# Mutating a minibinder against ribosomal-protein-alanine N-acetyltransferase

The target is ribosomal-protein-alanine N-acetyltransferase from unclassified Candidatus Bathyarchaeota.

Target sequence: MGGGGFIKGRRRVLQGLVIRELGEGDLDAVYTIEVESYPRPWTRNFFRLMAHTSRDLFLVALVDDEIVGYTVGEVDTRSNGRKLGHIMNIAVRKPHRNLGVGTALLDELERRFREAETVASFLEVRESNLAAQRLYAGRGYRLLKNAAGYYGDEDGYVMSKRLNKTNV

Starting binder: MITTQDQYKKFVRNYKRAIKIVKKEIKEAYIQLEKGENTPEVIKKIEKLQEYLKIFEKELKELKREYKTNGKPKITYQN

Nothing here is measured: all structures and effects on binding are model predictions.

## Glutamate 25 to leucine, asparagine 79 to tyrosine

Problem: Should this variant bind worse than the working design, currently the starting binder?

Solution: Yes, it is predicted to bind far worse. Originally, Glu25 on the first helix hydrogen-bonds to target His52, while Asn79, ending the binder's tail, hydrogen-bonds to target Tyr136 and the Glu124 and Arg126 backbones. Leucine lacks a polar side chain and tyrosine may be too bulky, but no reliable pose emerges to check either idea.

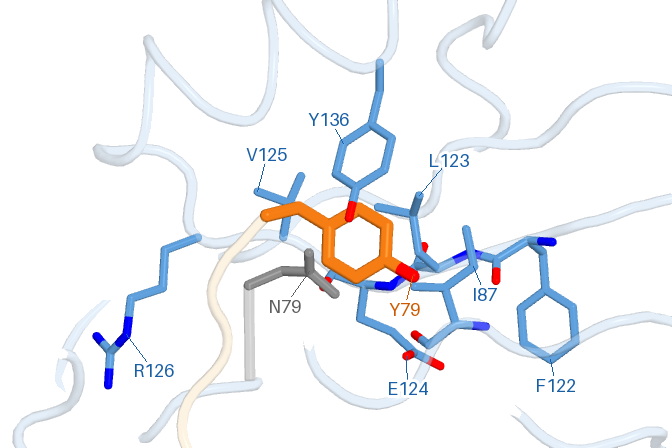
Asparagine 79 to tyrosine, overlaid on the earlier pose near target Glu124, Arg126 and Tyr136, with the old side chain gray, the new orange and the target blue. In every panel, a dashed line is a polar contact in that particular model; only those that persist from model to model count as bonds in the text.

## Glutamate 59 to leucine, glutamine 78 to glutamate

Problem: Do these mutations leave the target more firmly bound?

Solution: No, much less firmly, the model predicts. On the second helix, Leu59 still touches target Asn45 but cannot hydrogen-bond to its side chain. In the tail, Glu78 gains a salt bridge to target Arg126 but gives up glutamine's hydrogen bonds to Glu34, Arg40 and Ile90. Trading a hydrogen-bond donor for a negative charge probably suits acidic Glu34 poorly.

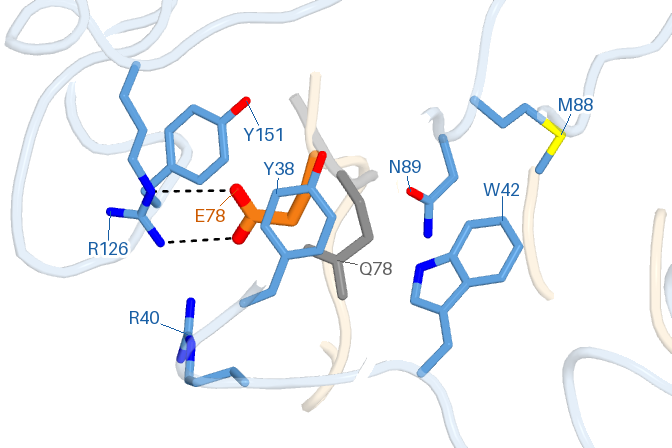
Glutamine 78 to glutamate, with target Tyr38, Met88 and Arg126.

## Phenylalanine 11 to methionine, arginine 13 to glutamate

Problem: With these mutations, would the complex be more or less stable?

Solution: Far less stable, by prediction. Met11 keeps the first helix against target Phe46, though without an aromatic ring. Arg13's salt bridge to target Asp76 disappears, and glutamate may be repelled there. Either change could be responsible.

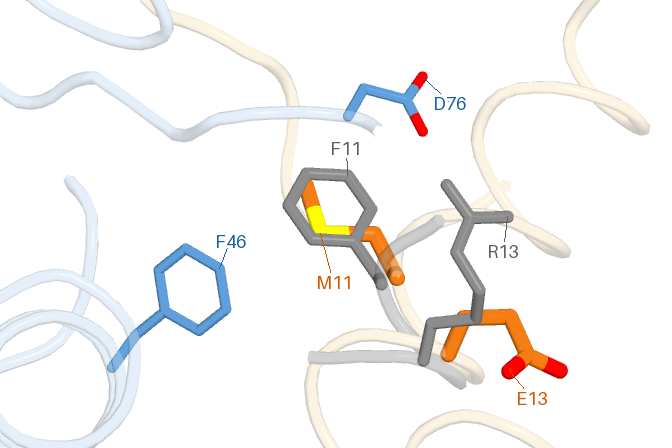
Phenylalanine 11 to methionine and arginine 13 to glutamate, with target Phe46 and Asp76.

## Glutamate 25 to tyrosine, tyrosine 77 to histidine

Problem: Should this variant bind worse than the working design?

Solution: Yes, computed binding is far worse. In the working design, Glu25 bonds to target His52, and the tail's Tyr77 rests against target His86, Met88 and Glu124. The smaller, more polar histidine may fill that site poorly, but the variant's placement is too uncertain to tell.

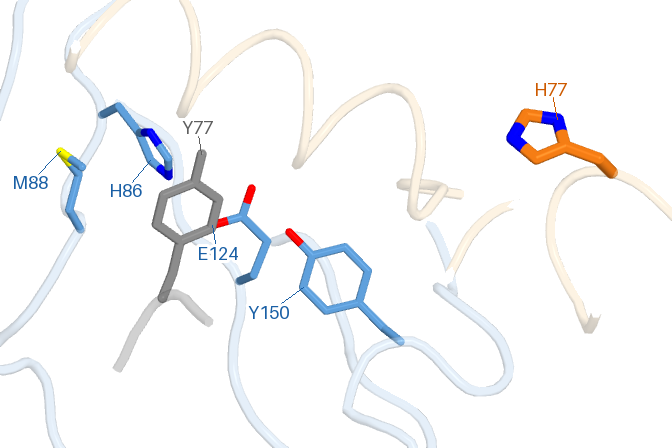
Tyrosine 77 to histidine, overlaid on the earlier pose near target His86, Met88 and Glu124.

## Arginine 17 to lysine, alanine 18 to proline

Problem: Is the target held more firmly after these mutations?

Solution: No, less firmly in the model. Lys17 still touches target Thr53 but loses arginine's hydrogen bond to its backbone. Pro18 meets target Leu49 as alanine does, yet a mid-helix proline may distort the binder.

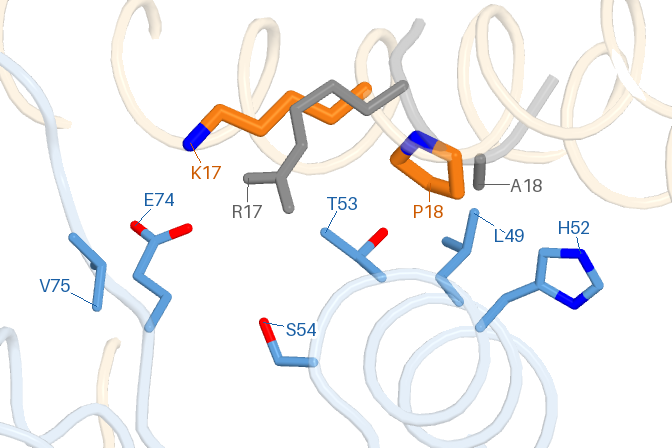
Arginine 17 to lysine and alanine 18 to proline, with target Leu49 and Thr53.

## Alanine 18 to valine, glutamine 78 to glutamate

Problem: Would this pair make the complex more or less stable?

Solution: Less stable, as modelled. Val18 reaches beyond target Leu49 to His52 and Thr53. Glu78 again pairs with target Arg126 while leaving Glu34, Trp42 and Asn89, and the binder's Asn79 loses its backbone bond to Arg126. The recurring tail disruption makes glutamate the likelier cause.

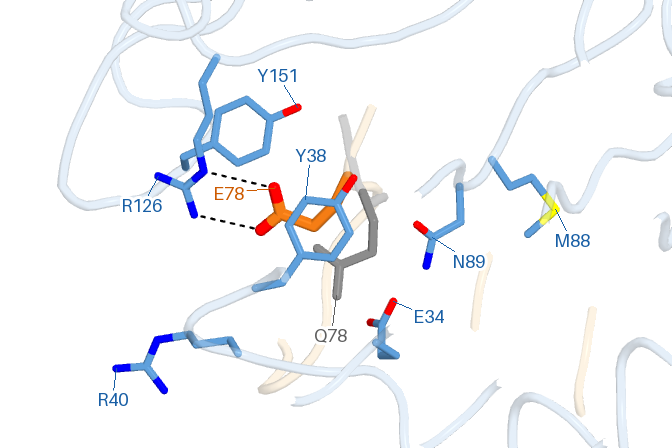
Glutamine 78 to glutamate, with target Glu34, Tyr38 and Arg126.

## Isoleucine 75 to valine, asparagine 79 to isoleucine

Problem: Should these tail mutations worsen binding?

Solution: Yes, weaker binding is expected. The shorter Val75 no longer reaches target Phe46. Ile79 lies against target Met88, Leu123 and Glu124 but makes none of asparagine's hydrogen bonds, suggesting that nonpolar contact is a poor substitute here.

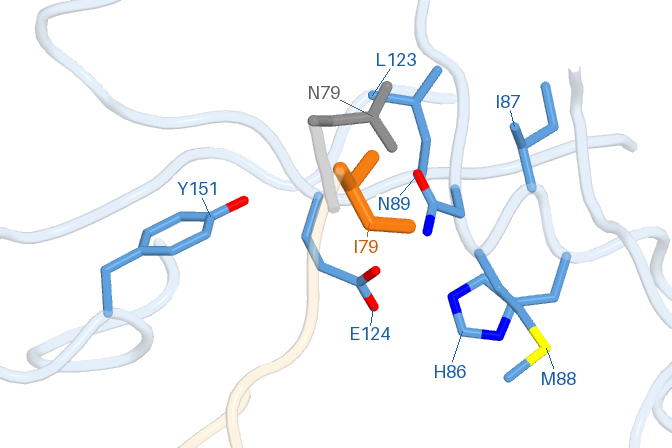
Asparagine 79 to isoleucine, with target Met88, Leu123 and Glu124.

## Glutamate 25 to histidine, glutamine 78 to asparagine

Problem: Does this variant grip the target more firmly?

Solution: No, its predicted grip is far weaker. Asparagine keeps Gln78's amide but may be too short to reach target Glu34, while histidine replaces the acid facing target His52. Without a trustworthy pose, neither effect can be confirmed.

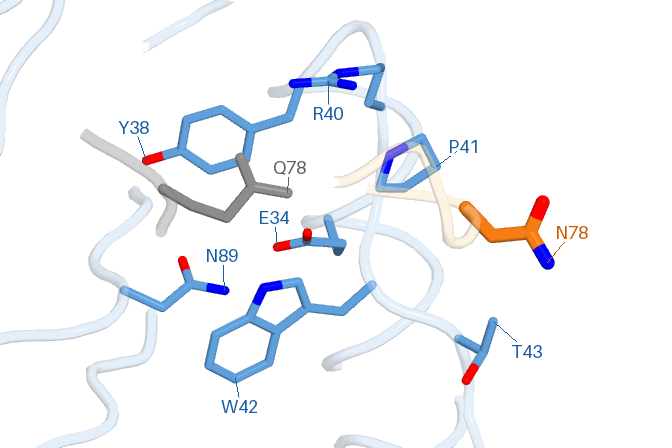
Glutamine 78 to asparagine, overlaid on the earlier pose near target Glu34, Tyr38 and Trp42.

## Isoleucine 2 to valine, tyrosine 77 to phenylalanine

Problem: Would the complex be more or less stable with these mutations?

Solution: More stable, the model predicts. Near the binder's N-terminus, Val2 keeps isoleucine's contact with target Tyr150, exchanges Val158 for Lys145 and Ala147, and forms backbone hydrogen bonds with Asn146 and Ala148. Phe77 retains tyrosine's contacts and adds target Tyr150, so the hydroxyl seems dispensable. Either mutation could supply the gain, and both enter the working design.

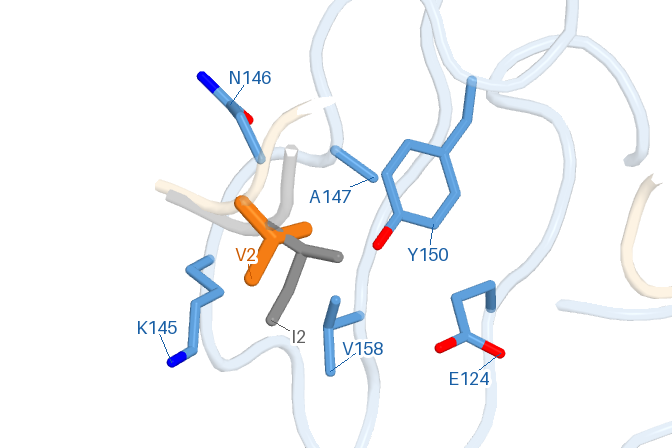
Isoleucine 2 to valine, with target Lys145, Asn146, Ala147 and Tyr150.

## Glutamate 59 to aspartate, isoleucine 75 to glycine

Problem: Should this variant bind worse than the new working design?

Solution: Yes, worse by prediction. Asp59 only grazes target Asn45, apparently too short for glutamate's hydrogen bond. Gly75 loses isoleucine's hydrophobic contact with target Trp42 and Phe46 and may also loosen the tail.

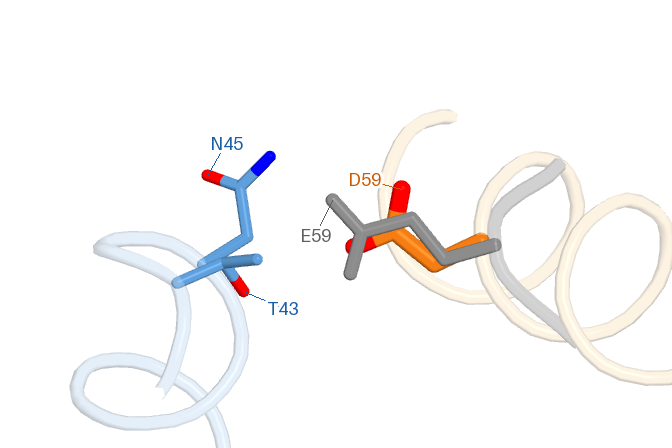
Glutamate 59 to aspartate, with target Thr43 and Asn45.

## Glutamine 7 to arginine, tyrosine 52 to aspartate

Problem: Do these mutations leave the target more firmly bound?

Solution: Yes, more firmly in the model. On the first helix, Arg7 preserves glutamine's contact and hydrogen bond with target Tyr150. On the second, Tyr52 merely leans on target Arg48 and His52, whereas Asp52 forms a salt bridge and a hydrogen bond with them, respectively. This complementarity plausibly explains the gain, though aspartate is not tested alone. Both mutations join the working design.

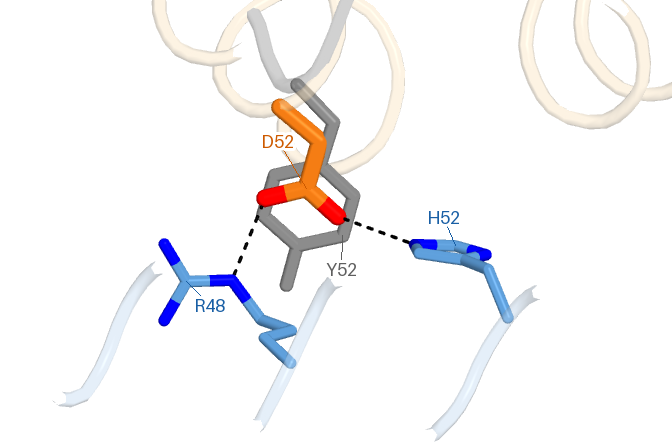
Tyrosine 52 to aspartate, with target Arg48 and His52.

## Methionine 1 to arginine, glutamine 78 to phenylalanine

Problem: Would this pair make the complex more or less stable?

Solution: Less stable, as computed. Met1 has no lasting target contact, and Arg1 only brushes target Lys145 and Asn146. Phe78 settles against target Arg40 and Tyr151, abandoning glutamine's hydrogen bonds, while the binder's Ile75 and Thr76 lose hold of target Trp42. The ring seems to displace the tail.

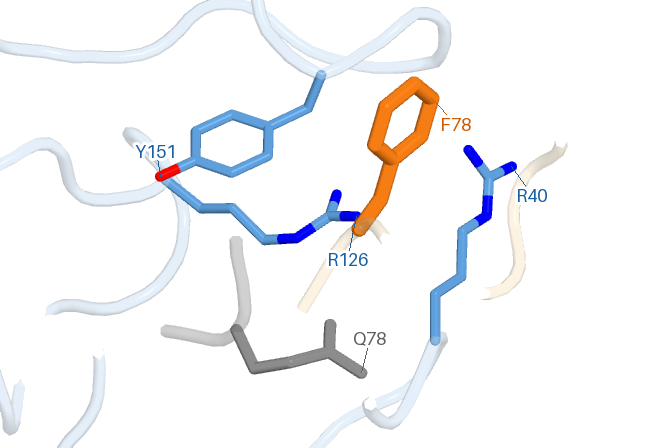
Glutamine 78 to phenylalanine, with the old binder overlaid on the new pose near target Arg40 and Tyr151.

## Methionine 1 to lysine, tyrosine 15 to phenylalanine

Problem: Should this variant bind worse than the working design?

Solution: No, predicted binding is about the same. Lys1 scarcely meets target Asn146. Phe15, on the first helix, covers target Phe46 and Leu49 as tyrosine does, suggesting that the ring is what matters. Neither mutation is kept.

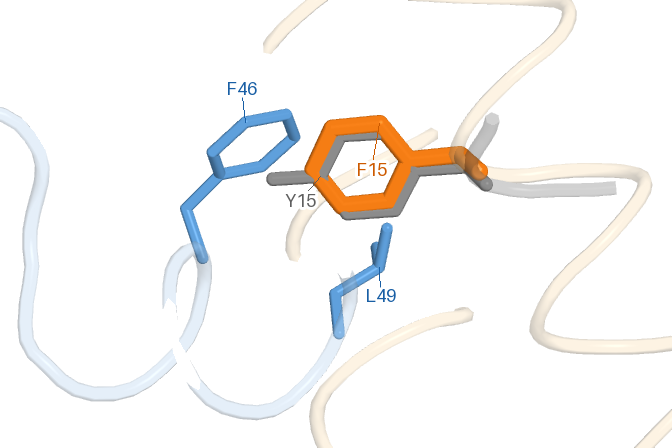
Tyrosine 15 to phenylalanine, with target Phe46 and Leu49.

## Isoleucine 55 to asparagine, glutamine 78 to tyrosine

Problem: Is the target held more firmly by this variant?

Solution: No, a weaker hold is expected. Asn55, on the second helix, maintains isoleucine's contact with target Asn45. Tyr78 touches only target Tyr151, and the binder's Ile75 again leaves target Trp42 and Phe46. Even a ring bearing a hydroxyl seems unable to replace glutamine.

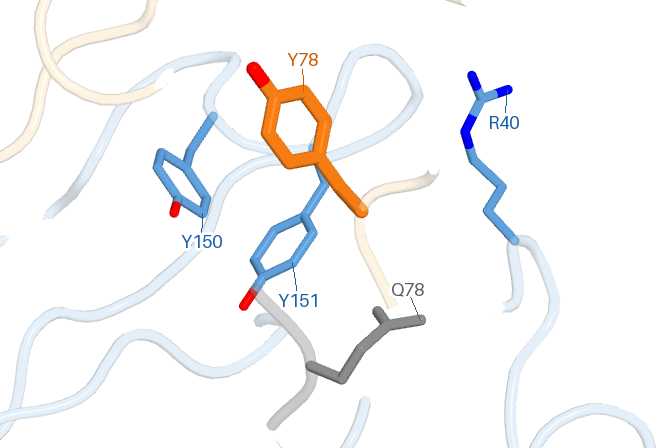
Glutamine 78 to tyrosine, with the old binder overlaid on the new pose near target Arg40 and Tyr151.

## Threonine 3 to serine, valine 22 to isoleucine

Problem: Would these mutations make the complex more or less stable?

Solution: About equally stable, by prediction. Ser3 skims target Tyr150 as threonine does, and Ile22, on the first helix, keeps valine's contact with target His52. These conservative swaps seem to matter little, and the working design stays unchanged.

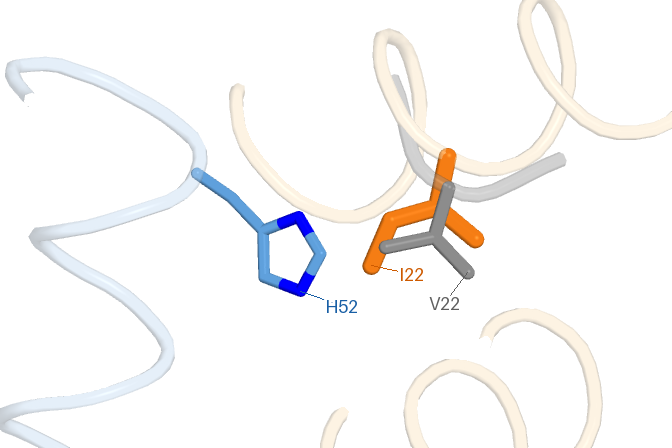
Valine 22 to isoleucine, with target His52.

## Lysine 10 to glycine, asparagine 79 to tryptophan

Problem: Should this variant bind worse than the working design?

Solution: Yes, modelled binding is worse. Gly10 removes the first helix's salt bridge to target Asp76 and hydrogen bond to His86. Trp79 touches target Asn89 and still bonds to the Glu124 backbone, but loses Ile87, Arg126 and Tyr136. Its bulk may shift the tail, since the binder's Ile75 and Thr76 also leave target Trp42.

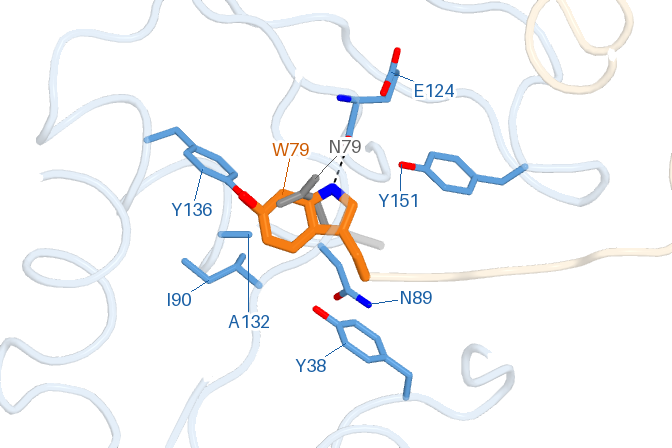
Asparagine 79 to tryptophan, with target Asn89, Glu124 and Tyr136.

## What this target wants from a binder

The best design carries isoleucine 2 to valine, glutamine 7 to arginine, tyrosine 52 to aspartate and tyrosine 77 to phenylalanine. It is predicted to bind far better than the start, with a confidently modelled interface.

Final binder: MVTTQDRYKKFVRNYKRAIKIVKKEIKEAYIQLEKGENTPEVIKKIEKLQEDLKIFEKELKELKREYKTNGKPKITFQN

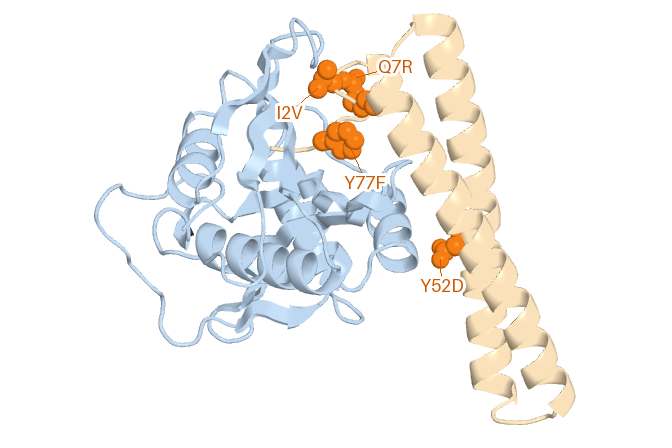
The final complex, with the target pale blue, the binder pale orange and the mutated side chains as orange spheres.

Because mutations come in pairs, individual preferences are inferred. Above all, the predictions favor a tail ending in two neutral amides: Gln78, bonding to target Glu34 and nearby backbone, and Asn79, bonding to target Glu124, Arg126 and Tyr136. Every variant replacing either fares worse. They also favor isoleucine at binder position 75, against target Trp42 and Phe46, and phenylalanine at 77, against His86, Met88 and Glu124.

Along the binder's helices, the predictions favor aromatic rings at 11 and 15 over target Phe46, basic residues at 10 and 13 near Asp76, aspartate at 52 facing Arg48 and His52, and glutamate at 59 reaching Asn45. Binder positions 1, 3, 15 and 22 tolerate the modest swaps tried.

The predictions argue against bulky or acidic replacements for the terminal amides, shortening Ile75, and proline or glycine within the first helix. Replacing the binder's Glu25 also looks risky: no such variant yields a reliable pose, although each alters the tail too.